Researcher: Let's go through a nanobody against a DUF2694 family protein from Mycobacteriaceae; the sequence may be one domain of it. Residues are numbered sequentially along each chain as shown.
Target sequence: MTEAHRAVHPSGTILWQSGRGGLMEAMQVTEGAFTQFADAEELAEAIQLTADVSFLKAAMQVRAELLSGHTPPSSKMATRDDLAEAERKLRNHGRSN
Starting nanobody sequence: QVQLQESGGGLVQPGGSLRLSCAASGSTFGIVLMGWYRQAPGKQRELVAAITINGNTSYADSVKGRFTISRDNAKNTVYLQMNSLKPEDTAVYYCTAIDLAERRVYWGQGTQVTVSS

Co-folded model of the target and the binder:
Amino acid sequence: MTEAHRAVHPSGTILWQSGRGGLMEAMQVTEGAFTQFADAEELAEAIQLTADVSFLKAAMQVRAELLSGHTPPSSKMATRDDLAEAERKLRNHGRSN
Amino acid sequence: QVQLQESGGGLVQPGGSLRLSCAASGSTFGIVLMGWYRQAPGKQRELVAAITINGNTSYADSVKGRFTISRDNAKNTVYLQMNSLKPEDTAVYYCTAIDLAERRVYWGQGTQVTVSS
């Protein structure tokens, strides 16, 4: 496992780390998150967006390994475009506030 | 779906203690955070305490040192031990759960805590 599967919310208050296969390995929500996202629904969205990026990074590692091993990824497997979209949503969540 | 069952509220004198419980039932696999919010009359709902699935805890400044949140993973239950209660702690306390699998925030029905002489 590498820290390459880690995502941090732009506020700096939420961290998510996924292992190979996308399972959560670590999660951190600092007390600052609760002042930054006082509404529980907004907090949930911030956590979700952070987790999505972490998960998709882990998926991209598996995708790259399949390609280098000459096994084509399934058409249902996440792509770099999915990761880029998730990264944009996370980045914009922090900037819009 | 998740159901949250709260218990433990009531009337207590200043300086007293109460322990709130919140049991989560149903499809709880996706819950990553549980906690307590409170709302006093005429005020906005505010965080009291929260605990993540991996045990990271957070508290509002107004309750630090007096309140302790804890979790029993086997029972999917969180507890809020409230010590040294003050009149300003009077509020309806709501249990909350954040579920990322269902992308939902669940709320209990609320339990009244009243701190009065």
How does the starting design sit?

Modeller: CDR2 covers much of the target strand from Met24 to Val29 and reaches Glu31 and Phe34. Binder Ile53 touches Met24, Thr52 touches Met27 and Val29, and the side chains of Asn54 and Asn56 hydrogen-bond to the backbone of Met27 and Val29. CDR3 meets the target's helices: Ile98 contacts Leu43 and Ala44, while Leu100 sits against Trp16, Ile47 and Gln48. Framework residues Tyr37, Leu47 and Trp107 add contacts around Phe34 and Ala40. Nothing here has been measured in a lab: the structures are predicted, and each effect is judged by how well the model rates the interface.

Researcher: The first variant combines T52S, S58N and Y59I, all in CDR2. Thr52 touches target Met27 and Val29, Ser58 touches Glu31 and Phe34, and Tyr59 makes a backbone hydrogen bond to Glu31. What happens?

Modeller: Predicted binding is much weaker, so the starting design remains the reference. The model no longer places the binder reliably, so there are no new contacts to interpret. With three mutations together, the loss can't be assigned to any one of them.

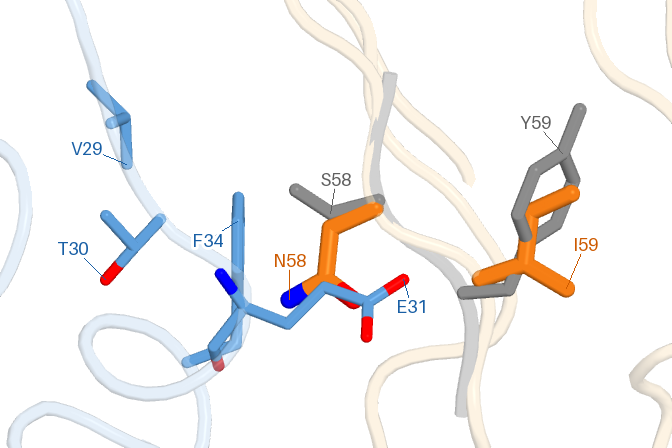
S58N and Y59I laid onto the earlier design's pose, with the old side chains in gray, the new ones in orange and target residues Val29, Thr30, Glu31 and Phe34 in blue. These views use one predicted model apiece and draw its polar contacts as dashes; the description keeps to bonds found in a majority of the models.

Researcher: Next is N54W. Asn54 in CDR2 lies against target Met27, and its side chain hydrogen-bonds to that residue's backbone. What does tryptophan do there?

Modeller: The variant ranks lower than the reference. Trp54 spreads over Met24, Glu25, Ala26 and Met27, but the hydrogen bond to Met27 is gone. A likely reading is that the added surface doesn't repay the lost polar contact.

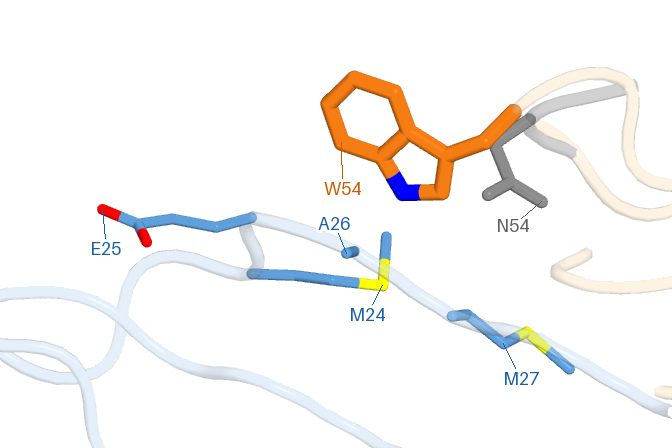
N54W beside target residues Met24, Glu25, Ala26 and Met27.

Researcher: Now CDR3, with L100A. Leu100 touches target Trp16, Ile47 and Gln48. What does trimming it to alanine do?

Modeller: It is expected to reduce affinity. Ala100 keeps Trp16 but loses its side-chain contacts with Ile47 and Gln48. Backbone hydrogen bonds to Gln48 appear from Ala100 and Ala101, while Thr52 loses Met27 and Asn56 loses its bond to Val29. Alanine is probably too small to fill the space leucine occupied.

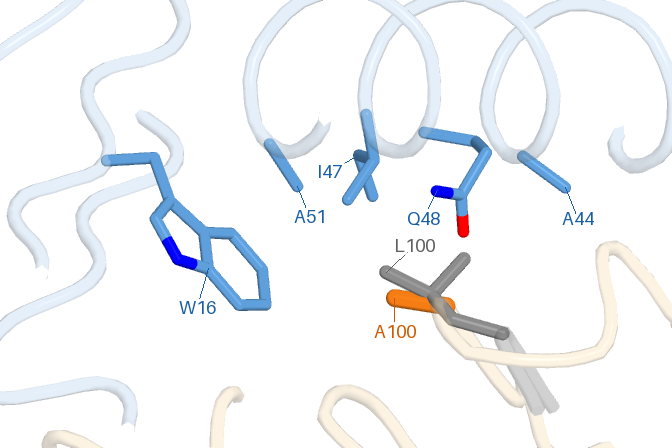
L100A beside target residues Trp16, Ala44, Ile47, Gln48 and Ala51.

Researcher: Same position, same reference, but L100F. Does an aromatic ring suit the contacts with Trp16, Ile47 and Gln48?

Modeller: Predicted affinity falls sharply. Phe100 still meets Trp16 and picks up Ala51, but it gives up both Ile47 and Gln48. The ring's size and shape probably fit this site poorly, even though it is nonpolar.

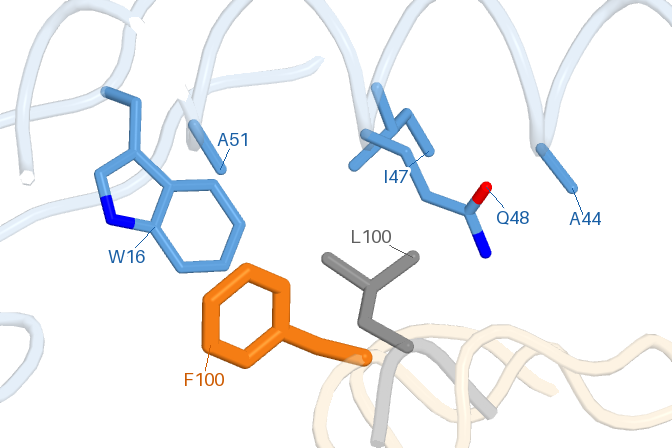
L100F beside target residues Trp16, Ala44, Ile47, Gln48 and Ala51.

Researcher: In CDR1, V32W replaces a valine that rests on target Met27. How does that variant fare?

Modeller: It ranks far lower, and the reference stands. No dependable placement comes out of the prediction, so the contacts can't explain the drop. Tryptophan's much greater bulk is a plausible cause.

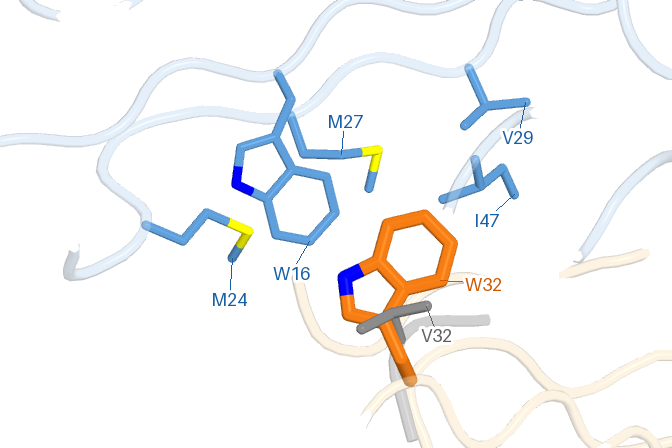
V32W beside target residues Trp16, Met24, Met27, Val29 and Ile47.

Researcher: Back to position 100 with L100K, which puts a charged side chain where leucine touches Trp16, Ile47 and Gln48. What is the effect?

Modeller: Predicted binding is far weaker, and again the binder has no reliable placement. Placing a positive charge among largely nonpolar neighbors is probably costly.

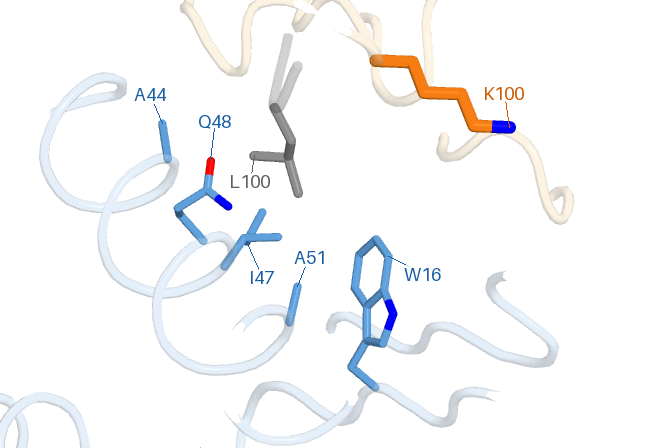
L100K laid onto the earlier design's pose, beside target residues Trp16, Ala44, Ile47, Gln48 and Ala51.

Researcher: T52V comes next. Thr52 in CDR2 sits against target Met27 and Val29. What changes with valine?

Modeller: This variant ranks higher and becomes the reference, so T52V is carried forward. Val52 keeps both contacts, although Asn56 loses its hydrogen bond to the Val29 backbone. Valine is about the size of threonine but lacks the hydroxyl, which probably suits these two nonpolar side chains better.

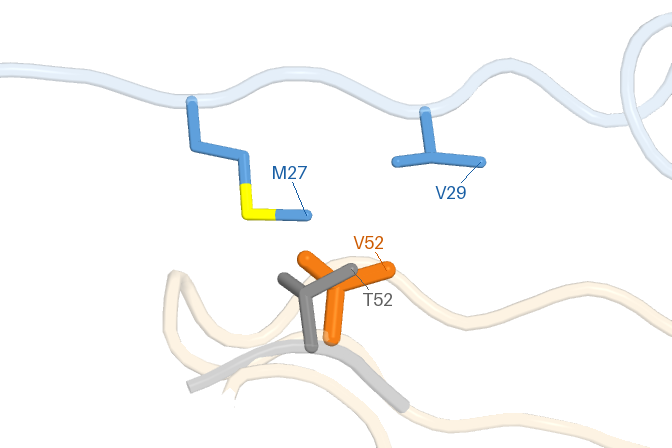
T52V beside target residues Met27 and Val29.

Researcher: On that new reference, consider L33I, I98L and V105W together. Leu33 touches target Phe34, Ile98 touches Leu43 and Ala44, and Val105 touches Ala40 and Glu41.

Modeller: Predicted affinity drops heavily, and the reference is unchanged. None of the three new residues has a trustworthy position. V105W is the largest change in size, but the variant doesn't show which mutation does the damage.

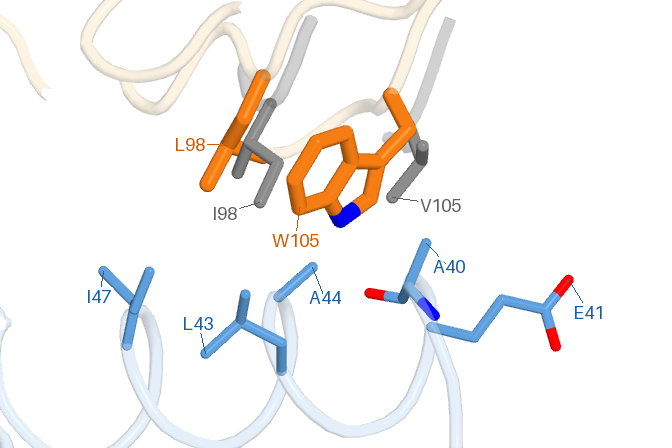
V105W and I98L beside target residues Ala40, Glu41, Leu43, Ala44 and Ile47.

Researcher: I53F is a single mutation in CDR2, where Ile53 touches target Met24. Does phenylalanine work in its place?

Modeller: In this background it is expected to reduce affinity greatly. Phe53 finds no lasting contact with the target, though Asn56 regains its hydrogen bond to the Val29 backbone. The larger ring apparently isn't accommodated here.

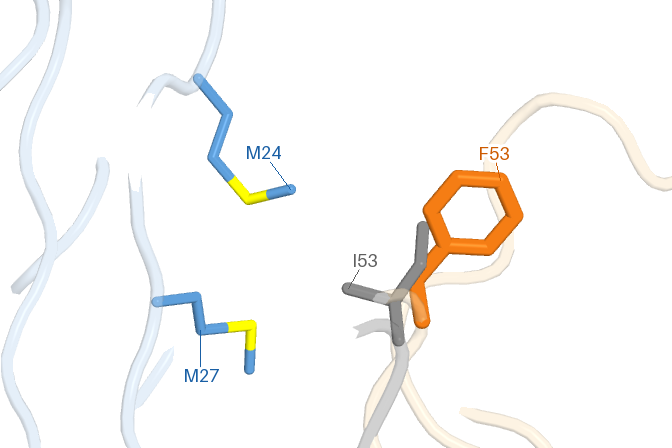
I53F beside target residues Met24 and Met27.

Researcher: What about V105P in CDR3? Val105 lies against target Ala40 and Glu41.

Modeller: It ranks lower. Pro105 keeps both of those contacts, so the site itself doesn't explain the result. The changes are elsewhere: Ile98 gains Ile47, while Leu100 swaps its side-chain contacts with Ile47 and Gln48 for a backbone hydrogen bond to Gln48. That loss around Leu100 may be part of the cost.

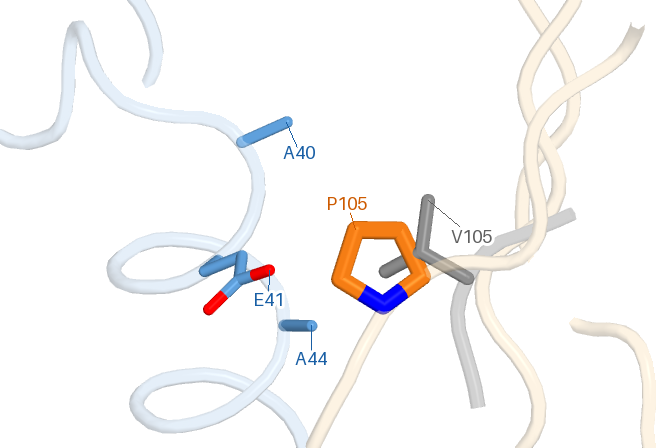
V105P beside target residues Ala40, Glu41 and Ala44.

Researcher: R103M is also in CDR3. In the reference, Arg103 touches target Gln48 and forms a salt bridge with Asp52. What does methionine leave?

Modeller: Predicted binding is weaker. Met103 still touches Gln48, but with no charge it can't pair with Asp52. Ser58 gains a contact with Glu31, which evidently doesn't compensate. Losing the salt bridge is the likeliest reason.

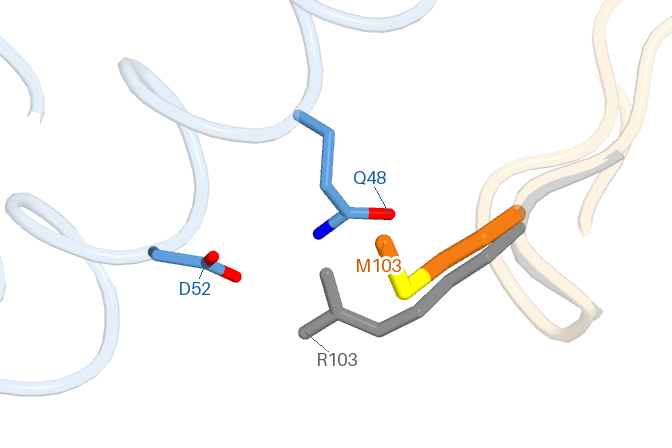
R103M beside target residues Gln48 and Asp52.

Researcher: The next variant joins A50G, N54W and L100H. Ala50 touches target Phe34, Asn54 hydrogen-bonds to the Met27 backbone, and Leu100 contacts Trp16, Ile47 and Gln48.

Modeller: This one ranks lower too, leaving the reference in place. Gly50 only grazes Phe34, Trp54 trades its hydrogen bond for contact with Met24, and His100 keeps Trp16 and hydrogen-bonds to Gln48 but loses Ile47. Tyr37 gains Asp39 and a bond to the Ala40 backbone, and Asn56 bonds to the Val29 backbone, while Ile53 loses Met24. Lost nonpolar contact may outweigh the new polar bonds, but the three effects can't be separated.

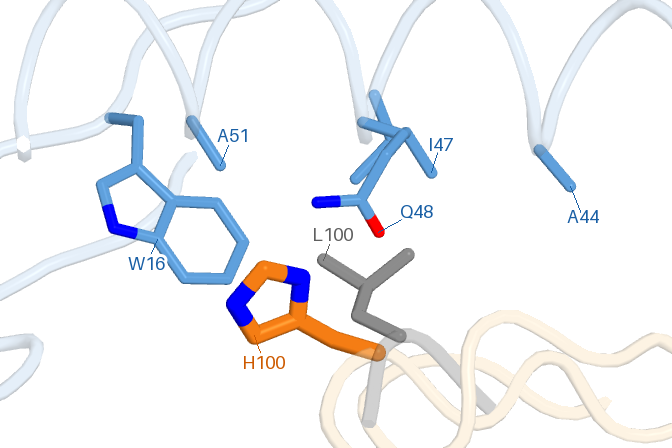
L100H beside target residues Trp16, Ala44, Ile47, Gln48 and Ala51.

Researcher: L100I keeps position 100 nonpolar and changes only the branching. Leucine there contacts Trp16, Ile47 and Gln48. What does isoleucine do?

Modeller: Predicted affinity rises, so L100I joins T52V in the reference. Ile100 holds Trp16 and Gln48 and adds a backbone hydrogen bond to Gln48, but loses Ile47. It keeps leucine's size and nonpolar character. The contacts alone don't settle why it does better, since alanine made the same backbone bond and ranked lower.

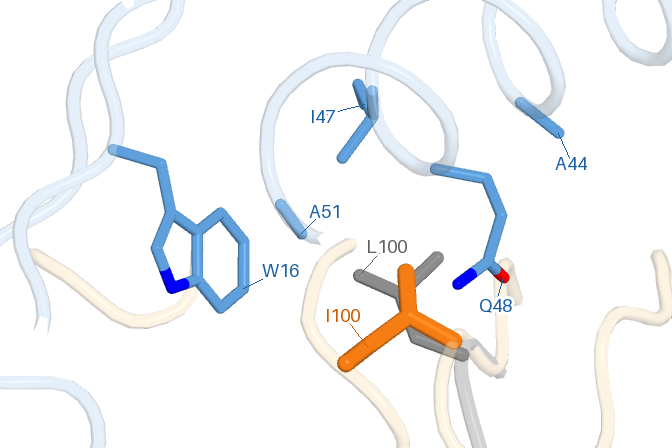
L100I beside target residues Trp16, Ala44, Ile47, Gln48 and Ala51.

Researcher: Now I53F, S58T and E102A together. In the updated reference, Ile53 touches target Met27, Ser58 touches Phe34, and Glu102 has no lasting target contact.

Modeller: The variant ranks lower. Phe53 meets Met24 rather than Met27, Thr58 touches Glu31 as well as Phe34, and Ala102 remains without a contact. These contacts don't clearly explain the loss, and no single mutation can be blamed.

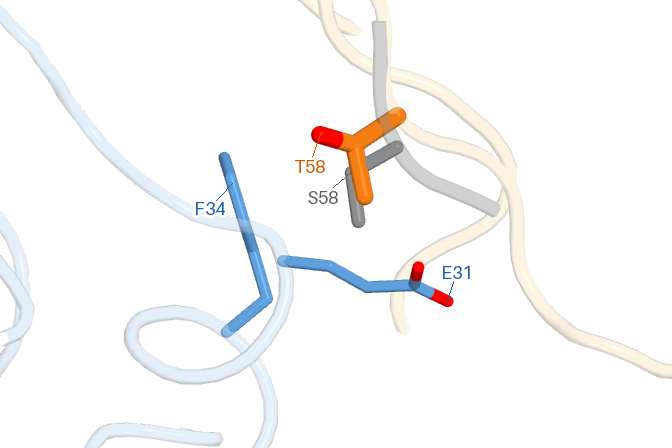
S58T beside target residues Glu31 and Phe34.

Researcher: And M34V, I53F and S58T together? Met34 in CDR1 has no lasting target contact; Ile53 touches Met27 and Ser58 touches Phe34, as before.

Modeller: This combination is expected to enhance affinity, and all three mutations are carried forward. Phe53 now reaches Trp16, Met24, Glu25, Ala26 and Met27. Thr58 touches Val29, Thr30, Glu31 and Phe34, and its side chain hydrogen-bonds to the Val29 backbone. Val34 still makes no contact. Asn54 gains Ala26 and Asn56 bonds to the Met27 backbone, while Leu33 loses Phe34, Val52 loses Val29 and Ile100 loses its backbone bond. The broad nonpolar contact of Phe53 probably helps, but the credit belongs to the trio.

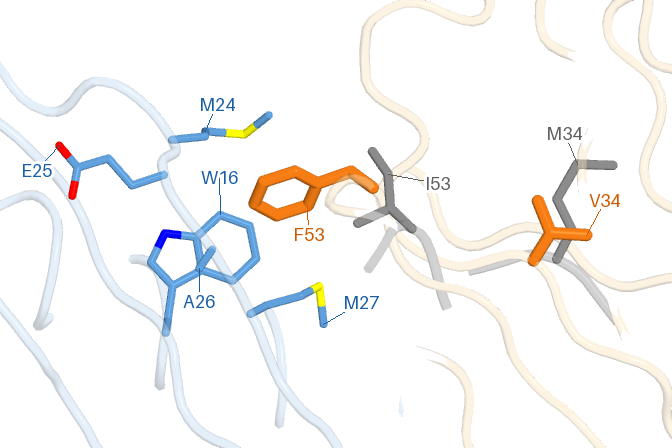
I53F and M34V beside target residues Trp16, Met24, Glu25, Ala26 and Met27.

Researcher: From there, take F53A, N54Y and R103N. Phe53 has the five contacts you just listed, Asn54 touches Ala26 and bonds to the Met27 backbone, and Arg103 touches Gln48 and pairs with Asp52.

Modeller: Predicted binding is much weaker, and the reference holds. Ala53 only skims Met24 and Met27, Tyr54 touches Met24 without the hydrogen bond, and Asn103 has slight contact with Gln48 and no salt bridge. Val52 regains Val29, Asn56 shifts its bond from Met27 to Val29, and Thr58 loses contact with Val29. Lost aromatic surface and lost charge are both plausible causes, but they aren't separated here.

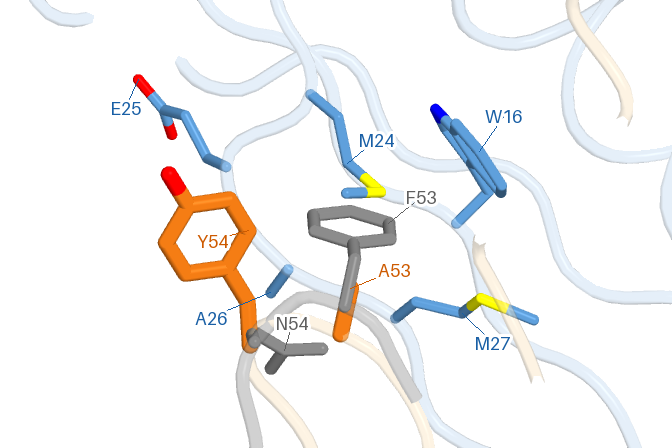
F53A and N54Y beside target residues Trp16, Met24, Glu25, Ala26 and Met27.

Researcher: T58S, I98T and I100L form the next variant. Thr58 touches Val29, Thr30, Glu31 and Phe34 and bonds to the Val29 backbone; Ile98 touches Leu43 and Ala44; Ile100 touches Trp16 and Gln48.

Modeller: It ranks far lower. Ser58 keeps only Phe34, Thr98 keeps only Ala44, and Leu100 regains Ile47 beside Trp16 and Gln48. Trp107 gains a hydrogen bond to Glu41, but Phe53 loses Trp16, Glu25 and Ala26. Reduced nonpolar contact fits the drop, with its source left open among the three.

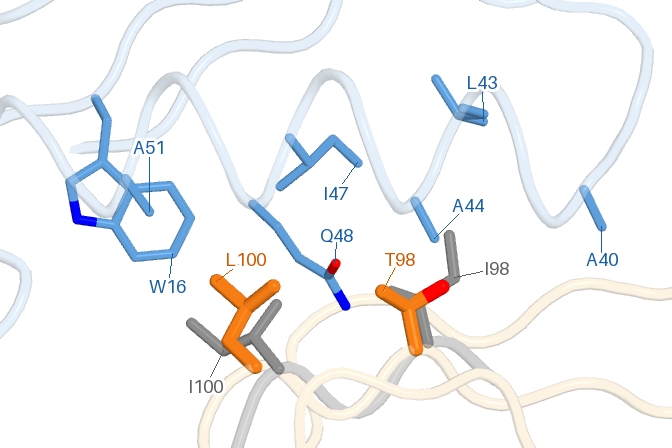
I100L and I98T beside target residues Trp16, Ala40, Leu43, Ala44, Ile47, Gln48 and Ala51.

Researcher: Y59S changes a CDR2 tyrosine that has only marginal contact with target Glu31 and Phe34 in the reference. Does that matter?

Modeller: Predicted affinity is essentially unchanged, so Tyr59 stays. Ser59 has the same marginal contact with both residues, which suggests the aromatic ring contributes little here.

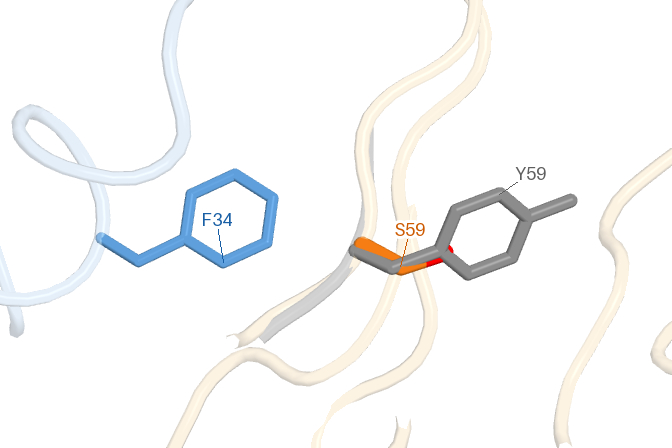
Y59S beside target residue Phe34.

Researcher: Which design is the best overall, then?

Modeller: The one carrying M34V, T52V, I53F, S58T and L100I. It ranks far above the starting design, and its predicted interface is confident.
Final nanobody sequence: QVQLQESGGGLVQPGGSLRLSCAASGSTFGIVLVGWYRQAPGKQRELVAAIVFNGNTTYADSVKGRFTISRDNAKNTVYLQMNSLKPEDTAVYYCTAIDIAERRVYWGQGTQVTVSS

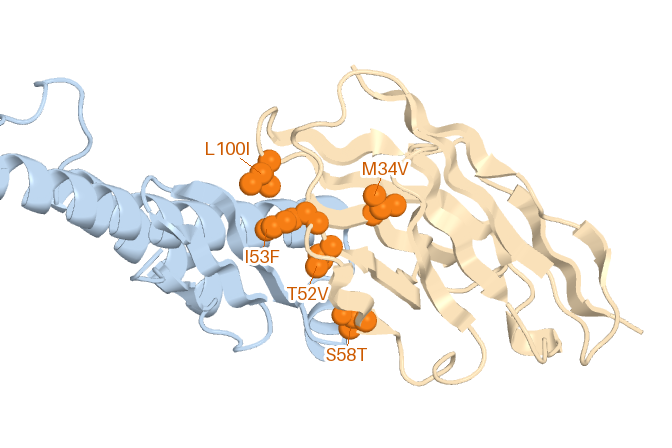
The whole final complex, with the target in pale blue, the binder in pale orange and the side chains that differ from the start as orange spheres.

Researcher: What does this target want from a binder?

Modeller: The predictions favor a nonpolar CDR2 face against the Met24 to Val29 strand, with polar side chains bonding to its backbone. Position 52 prefers valine to threonine. Phenylalanine at 53 does well only alongside M34V and S58T; it failed alone in an earlier background, so it shouldn't be treated as a free-standing improvement. Asparagine at 54 is worth keeping: tryptophan alone ranks lower, and the combinations with tryptophan or tyrosine also fall. Threonine at 58 looks useful near Val29 and Phe34, but it was never tested alone.

In CDR3, position 100 wants a mid-sized, branched nonpolar side chain, with isoleucine ahead of leucine. Alanine ranks lower, while phenylalanine and lysine rank much lower. Arginine at 103 suits Asp52, and losing its charge is predicted to cost affinity. Valine at 105 is preferred to proline. Isoleucine at 98 fits beside Leu43 and Ala44, though its replacements were tested only in combinations.

Avoid tryptophan at 32, where valine touches Trp16, Met24 and Met27 in the final pose. Position 59 tolerates serine, so it is a freer place to vary. Binder Asp61 sits near target Glu31, and those like charges may repel; no variant tests that site, so it remains an open question.